Nanobody variants against a bacterial DUF2255 family protein

The target was a DUF2255 family protein from bacteria, with the sequence: MAKWTAAELTRIAETEELQLAAAGRDGTLRMPVTIWVVRHGRDLYVRSVNGADSAWLRTARDSGHGRIRAGSIDQDVDFAAADHALDDEIDHEYATKYQRYAASIIAEITSAKARSTTLRLLPRQ

The starting nanobody, numbered sequentially rather than by an antibody scheme, was: QLQLVESGGGLVQAGGSMRLSCAASRNVIILRMGWHRQAPGKQRELVAKIELGSTYYADSVKGRFTISRDNTKNTVYLQMNSLKVEDTAVYYCAAKILYQPGDYWGQGTQVTVSS

In silico complex, binder last:
Amino acid sequence: MAKWTAAELTRIAETEELQLAAAGRDGTLRMPVTIWVVRHGRDLYVRSVNGADSAWLRTARDSGHGRIRAGSIDQDVDFAAADHALDDEIDHEYATKYQRYAASIIAEITSAKARSTTLRLLPRQ
Amino acid sequence: QLQLVESGGGLVQAGGSMRLSCAASRNVIILRMGWHRQAPGKQRELVAKIELGSTYYADSVKGRFTISRDNTKNTVYLQMNSLKVEDTAVYYCAAKILYQPGDYWGQGTQVTVSS
């Protein structure tokens, strides 16, 4: 199983946002969306503020694959379901990293709706 | 269908002031927004940009123009003071919006500064 290097984790965690393109079942990348990303431990997590109905999330769950850009990193990824035992820790990571934004915005990404969408990003070889 | 809509343009005498607005057509999170302008026969140029309290201004407008945002209304403003004839252009807002693809551009608003 491929793992993020320490340098990759540091660089991605310091980047404000990802460009994320989910792959369709035909293998083609869909149009990238700008999303938030957090690090917890040695792992990277993304959520959808729009909940389970978001197009990029449905595509990502269906194929399990995509590509991210974060600063100088341009990397194919797999999507895995997150461990919901970590929901509170992941909420804290969002609230800390994005504390410059209004509390109402932070509440959206840490809502039950957003928590349910959490995906773990894995580097693809 | 998410759109950026500019307003506030028009005709003003040199030395005057004008305030442009840019609003998203629905509730979104704007990560950063810029105002660009294109004068007749010239290339489009960045005039001002705002991202989380950091601002940038082109040298030609520093001290005269102020970009600001209203976080409660999805609206970004460009206050233009001490206007000059060379400020005459179509002004466009552009934004990067969280969880939306690509960049968004408005259709533009004409600003005409007469002597």
């Amino acid at each position: 199983m491929a793992k993020w290097t320490a340098a990759e984790l540091t660089r991605i965690a310091e980047t404000e946002e990802l460009q994320l393109a989910a792959a369709g079942r035909d293998g083609t990348l869909r149009m990238p969306v700008t999303i938030w990303v957090v690090r917890h431990g040695r792992d990277l997590y993304v959520r959808s503020v729009n909940g389970a109905d978001s197009a990029w999330l449905r595509t990502a769950r269906d194929s399990g694959h995509g590509r991210i850009r974060a600063g100088s990193i341009d990397q194919d990824v797999d999507f895995a379901a997150a461990d919901h035992a970590l929901d509170d820790e992941i909420d804290h990571e969002y609230a800390t990293k994005y504390q410059r934004y209004a509390a109402s915005i932070i509440a959206e990404i840490t809502s039950a709706k957003a928590r349910s969408t959490t995906l773990r990003l894995l580097p693809r070889q | 269908q998410l759109q950026l809509v500019e307003s506030g343009g028009g005709l003003v005498q040199a030395g005057g002031s004008m305030r442009l607005s840019c609003a998203a057509s629905r509730n979104v999170i704007i990560l950063r927004m810029g105002w660009h302008r294109q004068a007749p026969g010239k290339q489009r140029e960045l005039v001002a940009k705002i991202e989380l309290g950091s601002t940038y201004y082109a040298d030609s407008v520093k001290g005269r123009f102020t970009i600001s945002r209203d976080n409660t209304k999805n609206t970004v403003y460009l206050q233009m003071n001490s206007l000059k004839v060379e400020d005459t252009a179509v002004y466009y807002c552009a934004a990067k919006i969280l969880y939306q693809p690509g960049d968004y551009w408005g259709q533009g608003t004409q600003v005409t500064v007469s002597s």

All structures and binding outcomes here were predicted by computation rather than measured.

The first variant, p.Leu52Pro in the binder's CDR2, improved predicted binding over the starting design. Leucine had rested against target Arg100 and Tyr101; proline kept those contacts and added a backbone hydrogen bond to Arg100. Elsewhere, binder Ile29 reached target Val49, and binder Tyr99 gained a hydrogen bond to that valine's backbone. The proline ring may have held the loop in a shape that seated the nanobody better. This variant became the template for further changes.

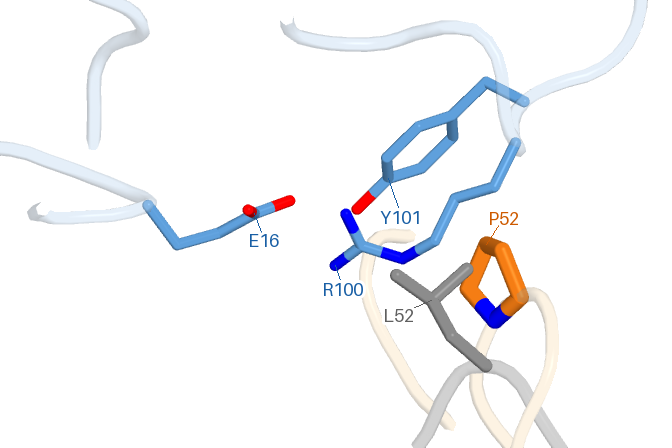
The p.Leu52Pro change, with the old side chain in gray, the new one in orange, and target Glu16, Arg100 and Tyr101 in blue. In every panel, a dashed line is a polar contact in that particular model; the text goes by what most predictions agree on, which may be fewer bonds.

With p.Pro52Ile/p.Pro101Arg, predicted affinity was far lower. In the template, binder Pro52 had met target Arg100 and Tyr101, while binder Pro101 in CDR3 lay against target Met31. The variant could not be placed reliably on the target. Losing a proline's rigidity or adding a long, charged arginine could have been responsible, but the effects could not be separated. The template was kept.

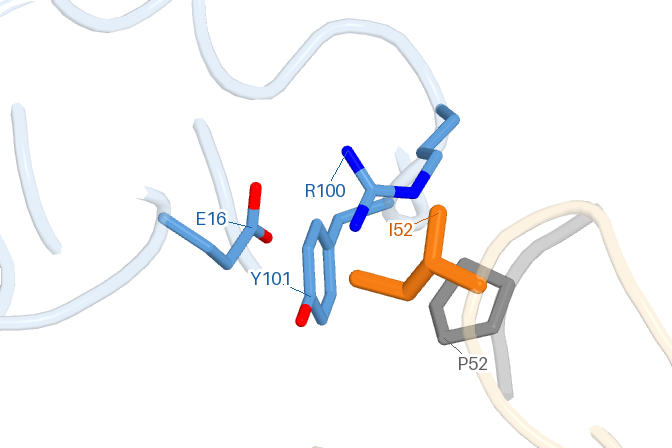
The p.Pro52Ile change, laid onto the template's pose, near target Glu16, Arg100 and Tyr101.

In CDR1, p.Leu31Lys was predicted to be severely damaging. Binder Leu31 had nestled against target Glu17, Trp36 and Tyr101, and no dependable complex emerged with lysine. Although lysine could in principle pair with the glutamate, burying its charge beside the aromatic rings probably cost more than such a pairing could return. Leucine stayed.

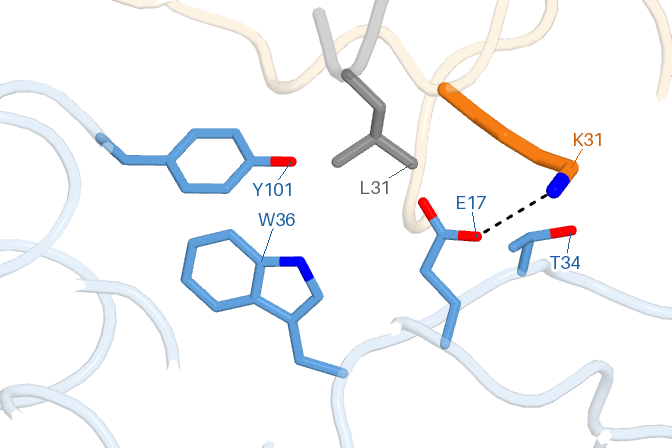
The p.Leu31Lys change among target Glu17, Thr34, Trp36 and Tyr101.

The variant p.Leu31Trp/p.Tyr99Ile greatly reduced predicted binding and was set aside. Binder Tyr99 in CDR3 had paired its backbone with that of target Thr34, contacted Ile35, Arg47, Ser48, Val49 and Trp56, and hydrogen-bonded to the backbones of Arg47 and Val49. The variant's binding mode was uncertain. Isoleucine lacks the reach and hydroxyl of tyrosine, and tryptophan may have crowded the site of binder Leu31, so either change could have contributed.

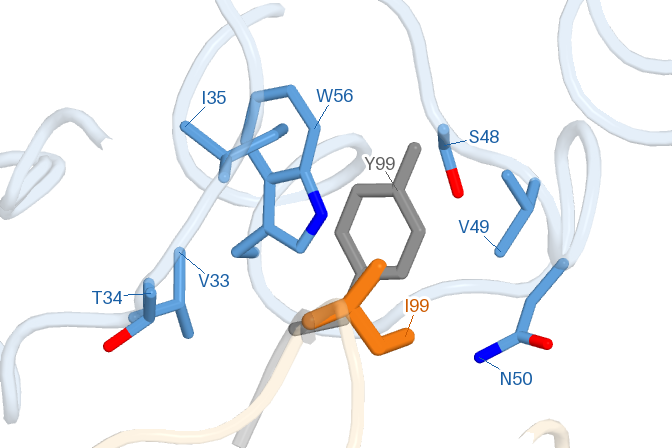
The p.Tyr99Ile change with target Val33, Thr34, Ile35, Ser48, Val49, Asn50 and Trp56.

Predicted binding was essentially unchanged by p.Arg32Asn in CDR1. The arginine had formed a salt bridge with target Glu17, whereas the shorter, neutral asparagine made no lasting contact with the target. The salt bridge therefore seemed dispensable, as can happen when water competes for both charges. With no clear gain, the template retained arginine.

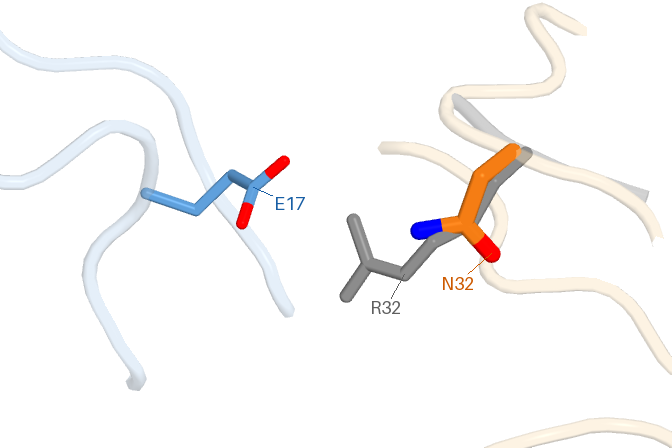
The p.Arg32Asn change beside target Glu17.

For p.Tyr99Pro, predicted affinity was much lower. No trustworthy arrangement replaced the tyrosine's contacts with target Thr34, Ile35, Trp56 and the loop from Arg47 to Val49. Proline has no backbone amide hydrogen to donate and fits poorly into strand pairing, so it probably disturbed the link to Thr34 as well as removing the aromatic ring and hydroxyl. The change was dropped.

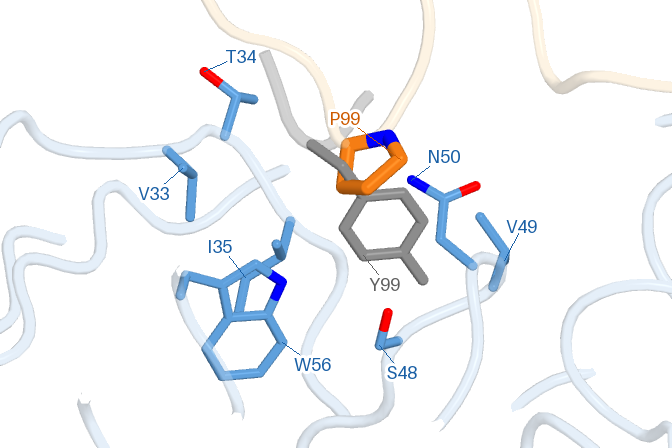
The p.Tyr99Pro change with target Val33, Thr34, Ile35, Ser48, Val49, Asn50 and Trp56.

At the neighboring CDR3 position, p.Leu98Phe was predicted to be highly damaging. Binder Leu98 had sat against target Ile35 and Trp36, and with phenylalanine the complex could not be modelled with confidence. Both side chains are hydrophobic, which suggested a problem of shape: a broad, rigid ring may not have fitted where the branched leucine did. The template stood.

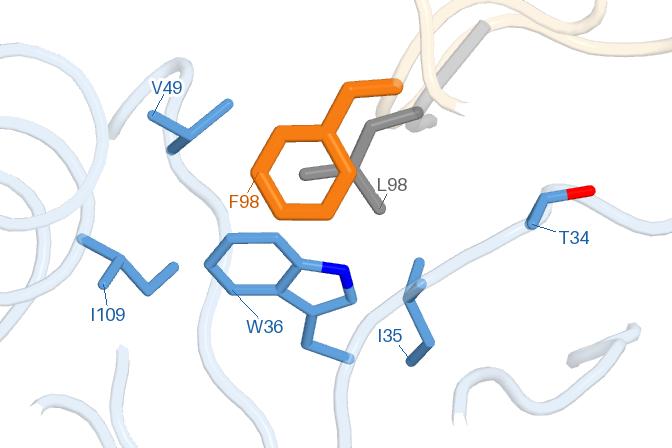
The p.Leu98Phe change near target Thr34, Ile35, Trp36, Val49 and Ile109.

Also in CDR3, p.Ile97His sharply reduced predicted binding and was not retained. Binder Ile97 had only grazed target Thr34, yet the histidine variant had no well-defined position on the target. The contacts did not explain so large an effect. One possibility was that isoleucine supported the conformation of CDR3 itself.

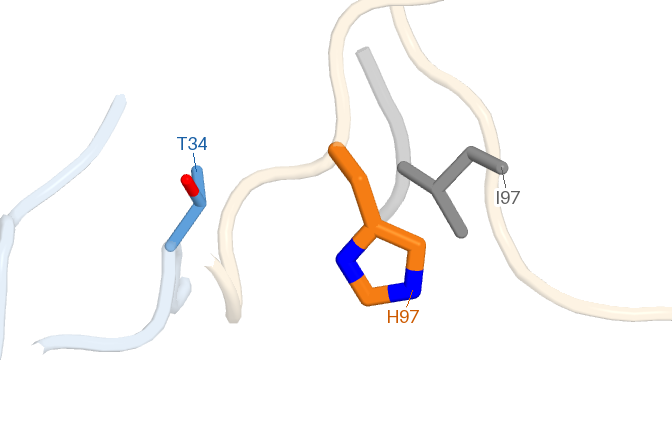
The p.Ile97His change, laid onto the template's pose, next to target Thr34.

The variant p.Gln100Ala/p.Pro101Ser was predicted to be advantageous. Binder Ala100 preserved the backbone-to-backbone hydrogen bond that glutamine had made with target Thr34. Binder Ser101 stayed against target Met31, as proline had, and added a hydrogen bond to the backbone of target Pro32. The new bond, the smaller side chain or a less constrained loop could each have helped, and neither change was tried alone. Both were carried forward in the new template.

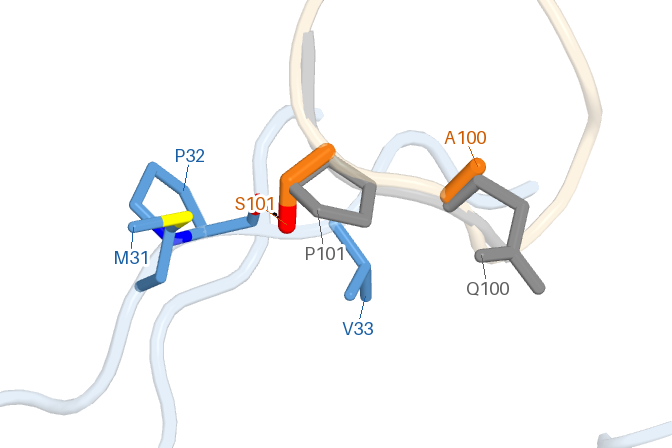
The p.Gln100Ala/p.Pro101Ser changes alongside target Met31, Pro32 and Val33.

Against this template, p.Leu98Val gave far lower predicted affinity. Leucine had reached target Ile35 and Trp36, while the valine variant yielded no convincing complex. Valine is shorter and branches closer to the backbone, so it may have left this surface poorly covered. Together with the phenylalanine result, this pointed to a narrow preference in size and shape, and leucine was kept.

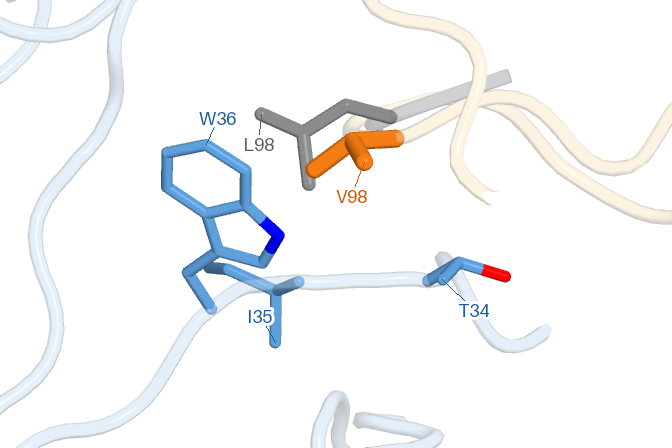
The p.Leu98Val change near target Thr34, Ile35 and Trp36.

Back in CDR2, p.Pro52Glu reduced predicted binding. Glutamate still lay against target Arg100 and Tyr101, but it lost the backbone hydrogen bond to Arg100 and formed no salt bridge in exchange. The bond from binder Tyr99 to the backbone of target Val49 also disappeared. Loop geometry seemed to matter more here than a complementary charge, and proline remained.

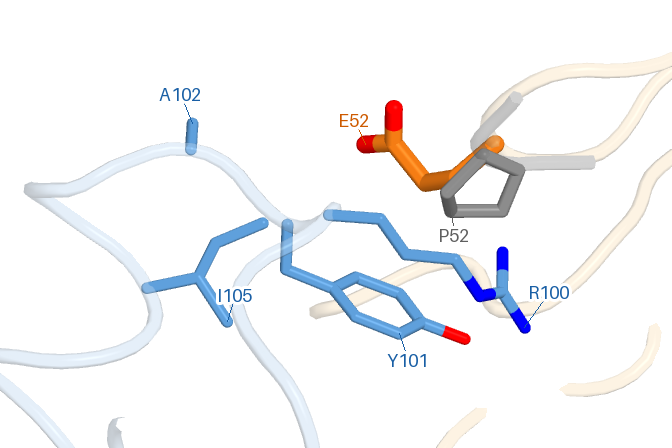
The p.Pro52Glu change with target Arg100, Tyr101, Ala102 and Ile105.

The change p.Arg32Tyr was predicted to be damaging and was left out. The salt bridge to target Glu17 was lost, and tyrosine found no stable partner on the target. Asparagine had given up the same bridge without penalty, so that loss alone did not account for the result. The bulky ring may instead have disturbed neighboring parts of the binder.

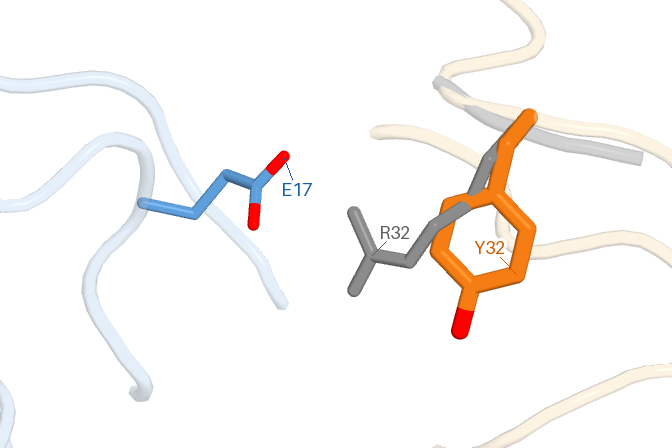
The p.Arg32Tyr change beside target Glu17.

With p.Tyr99Asn/p.Ala100Pro, predicted binding was greatly reduced. Both binder positions had hydrogen-bonded through their backbones to the backbone of target Thr34, and the variant's placement was unreliable. Asparagine was probably too small to span the tyrosine's site around target Ile35, Val49 and Trp56, while proline could have interrupted the backbone pairing. Their separate contributions were unknown, and neither was adopted.

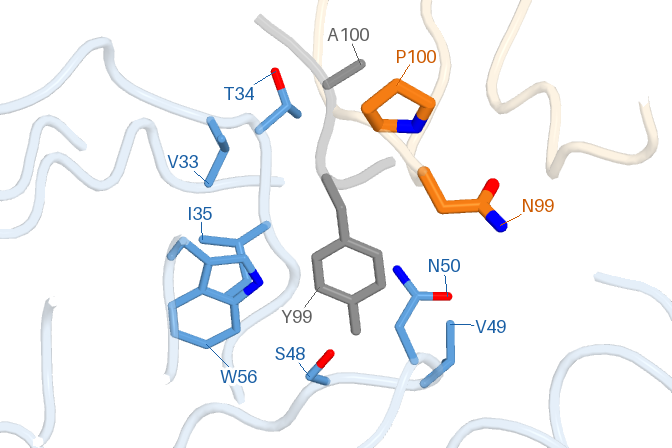
The p.Tyr99Asn/p.Ala100Pro changes, laid onto the template's pose, with target Val33, Thr34, Ile35, Ser48, Val49, Asn50 and Trp56.

Predicted affinity was much lower for p.Leu31Tyr. In the template, binder Leu31 had fitted among target Glu17, Thr34, Trp36 and Tyr101; with tyrosine, no credible bound arrangement was found. The site probably lacked room for an aromatic ring, a reading consistent with the earlier variant that included tryptophan there. The template was unaltered.

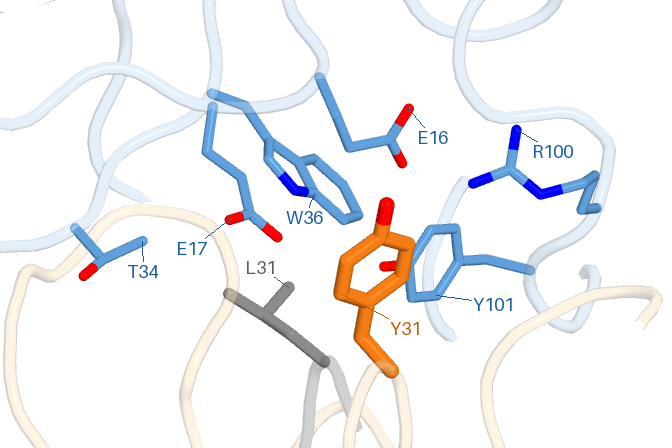
The p.Leu31Tyr change, laid onto the template's pose, among target Glu16, Glu17, Thr34, Trp36, Arg100 and Tyr101.

The change p.Pro52Leu, which restored the starting residue, reduced predicted binding. Leucine maintained contact with target Arg100 and Tyr101, but the backbone hydrogen bond to Arg100 was lost. Binder Tyr99 picked up a contact with target Ile109 while losing its bond to the Val49 backbone, and binder Glu51 came close to the similarly charged target Glu17. These shifts supported the idea that proline influenced how the wider interface settled, and it was retained.

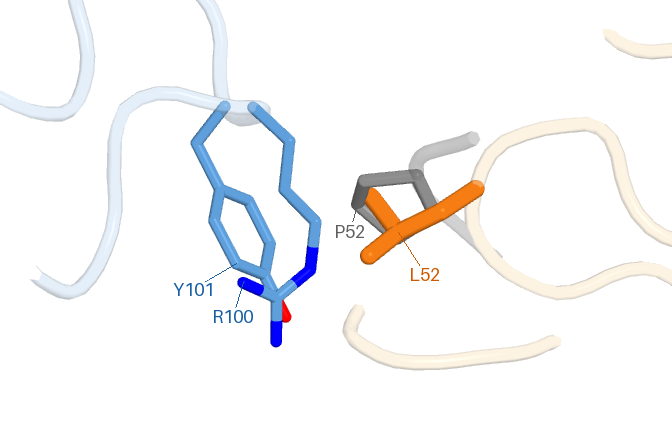
The p.Pro52Leu change next to target Arg100 and Tyr101.

In CDR1, p.Ile29Leu was predicted to be damaging. Both isomers touched target Val49 and the helix residue Ile105, so the contacts offered no clear explanation. Isoleucine's branch near the backbone may have given a closer fit or a steadier loop. Isoleucine stayed in the template.

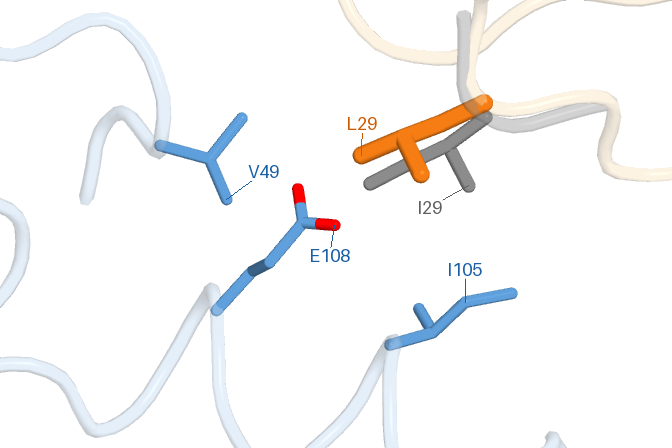
The p.Ile29Leu change near target Val49, Ile105 and Glu108.

The variant p.Ile29Phe/p.Pro52Asp had far lower predicted affinity. Binder Phe29 still met target Ile105 but no longer Val49. Binder Asp52 lay against target Arg100 and formed a salt bridge with it, yet lost the backbone hydrogen bond and the contact with target Tyr101, and sat near the negative charge of target Glu16. Binder Tyr99 again gained target Ile109 and lost its bond to the Val49 backbone. The salt bridge apparently could not offset the combined disruption, and both changes were discarded.

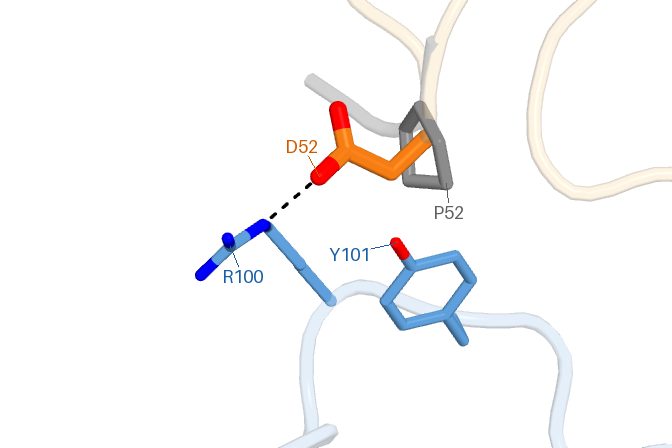
The p.Pro52Asp change next to target Arg100 and Tyr101.

In CDR3, p.Ala100Gly improved predicted binding. Glycine made the same backbone-to-backbone hydrogen bond with target Thr34 as alanine, so no new contact accounted for the gain. Its wider range of backbone angles may have let the loop follow the target strand with less strain. The change was carried forward.

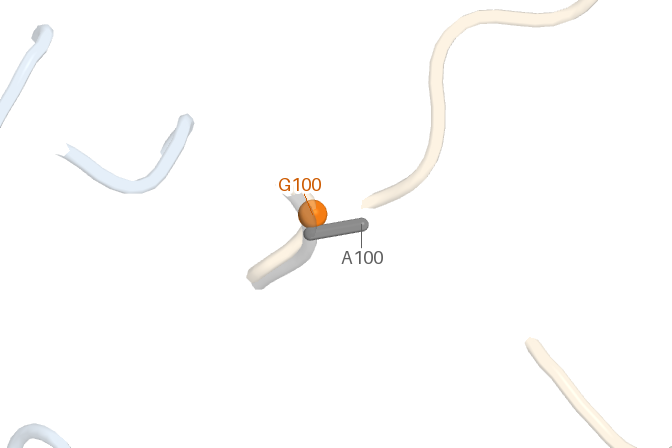
The p.Ala100Gly change, with no target residue close enough to be drawn.

That variant was the best of the series. It differed from the start by p.Leu52Pro/p.Gln100Gly/p.Pro101Ser, its predicted affinity was far higher, and its interface was modelled with confidence. Its sequence was: QLQLVESGGGLVQAGGSMRLSCAASRNVIILRMGWHRQAPGKQRELVAKIEPGSTYYADSVKGRFTISRDNTKNTVYLQMNSLKVEDTAVYYCAAKILYGSGDYWGQGTQVTVSS

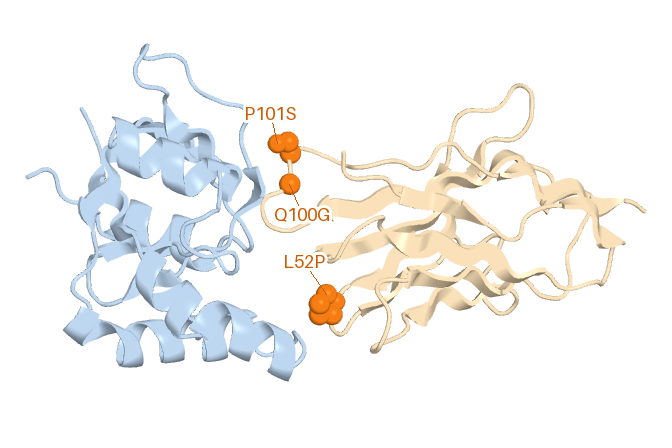
The final complex, with the target in pale blue, the binder in pale orange, and the side chains that differ from the start as orange spheres.

Taken together, the predictions favored a binder whose CDR3 ran along the target strand around Thr34, with binder positions 99 and 100 supplying backbone hydrogen bonds. Tyrosine suited position 99, where it lay against target Ile35, Ser48, Val49 and Trp56 and bonded to the backbones of Arg47 and Val49. Beside it, the preferred binder residues were leucine at 98, covering target Ile35 and Trp36, glycine at 100, and isoleucine at 97 despite its slight contact. Serine at binder position 101 offered a hydrogen bond to the backbone of target Pro32, although its own benefit was never isolated.

In CDR1, the predictions favored aliphatic side chains of particular shapes: binder Ile29 against target Val49 and Ile105, and binder Leu31 among target Glu17, Thr34, Trp36 and Tyr101. Binder position 32 accepted arginine or asparagine but fared worse with tyrosine. In CDR2, proline was preferred at position 52, against target Arg100 and Tyr101. Its backbone hydrogen bond was not evident in the final model, so its shape may have mattered more than that bond.

The predictions argued against aromatic rings at binder positions 31 and 98, a shorter side chain at 98, and proline in the stretch that paired with target Thr34. They also disfavored trading a well-fitted nonpolar residue for a charged one at binder position 31 or 52, even with an opposite charge nearby on the target.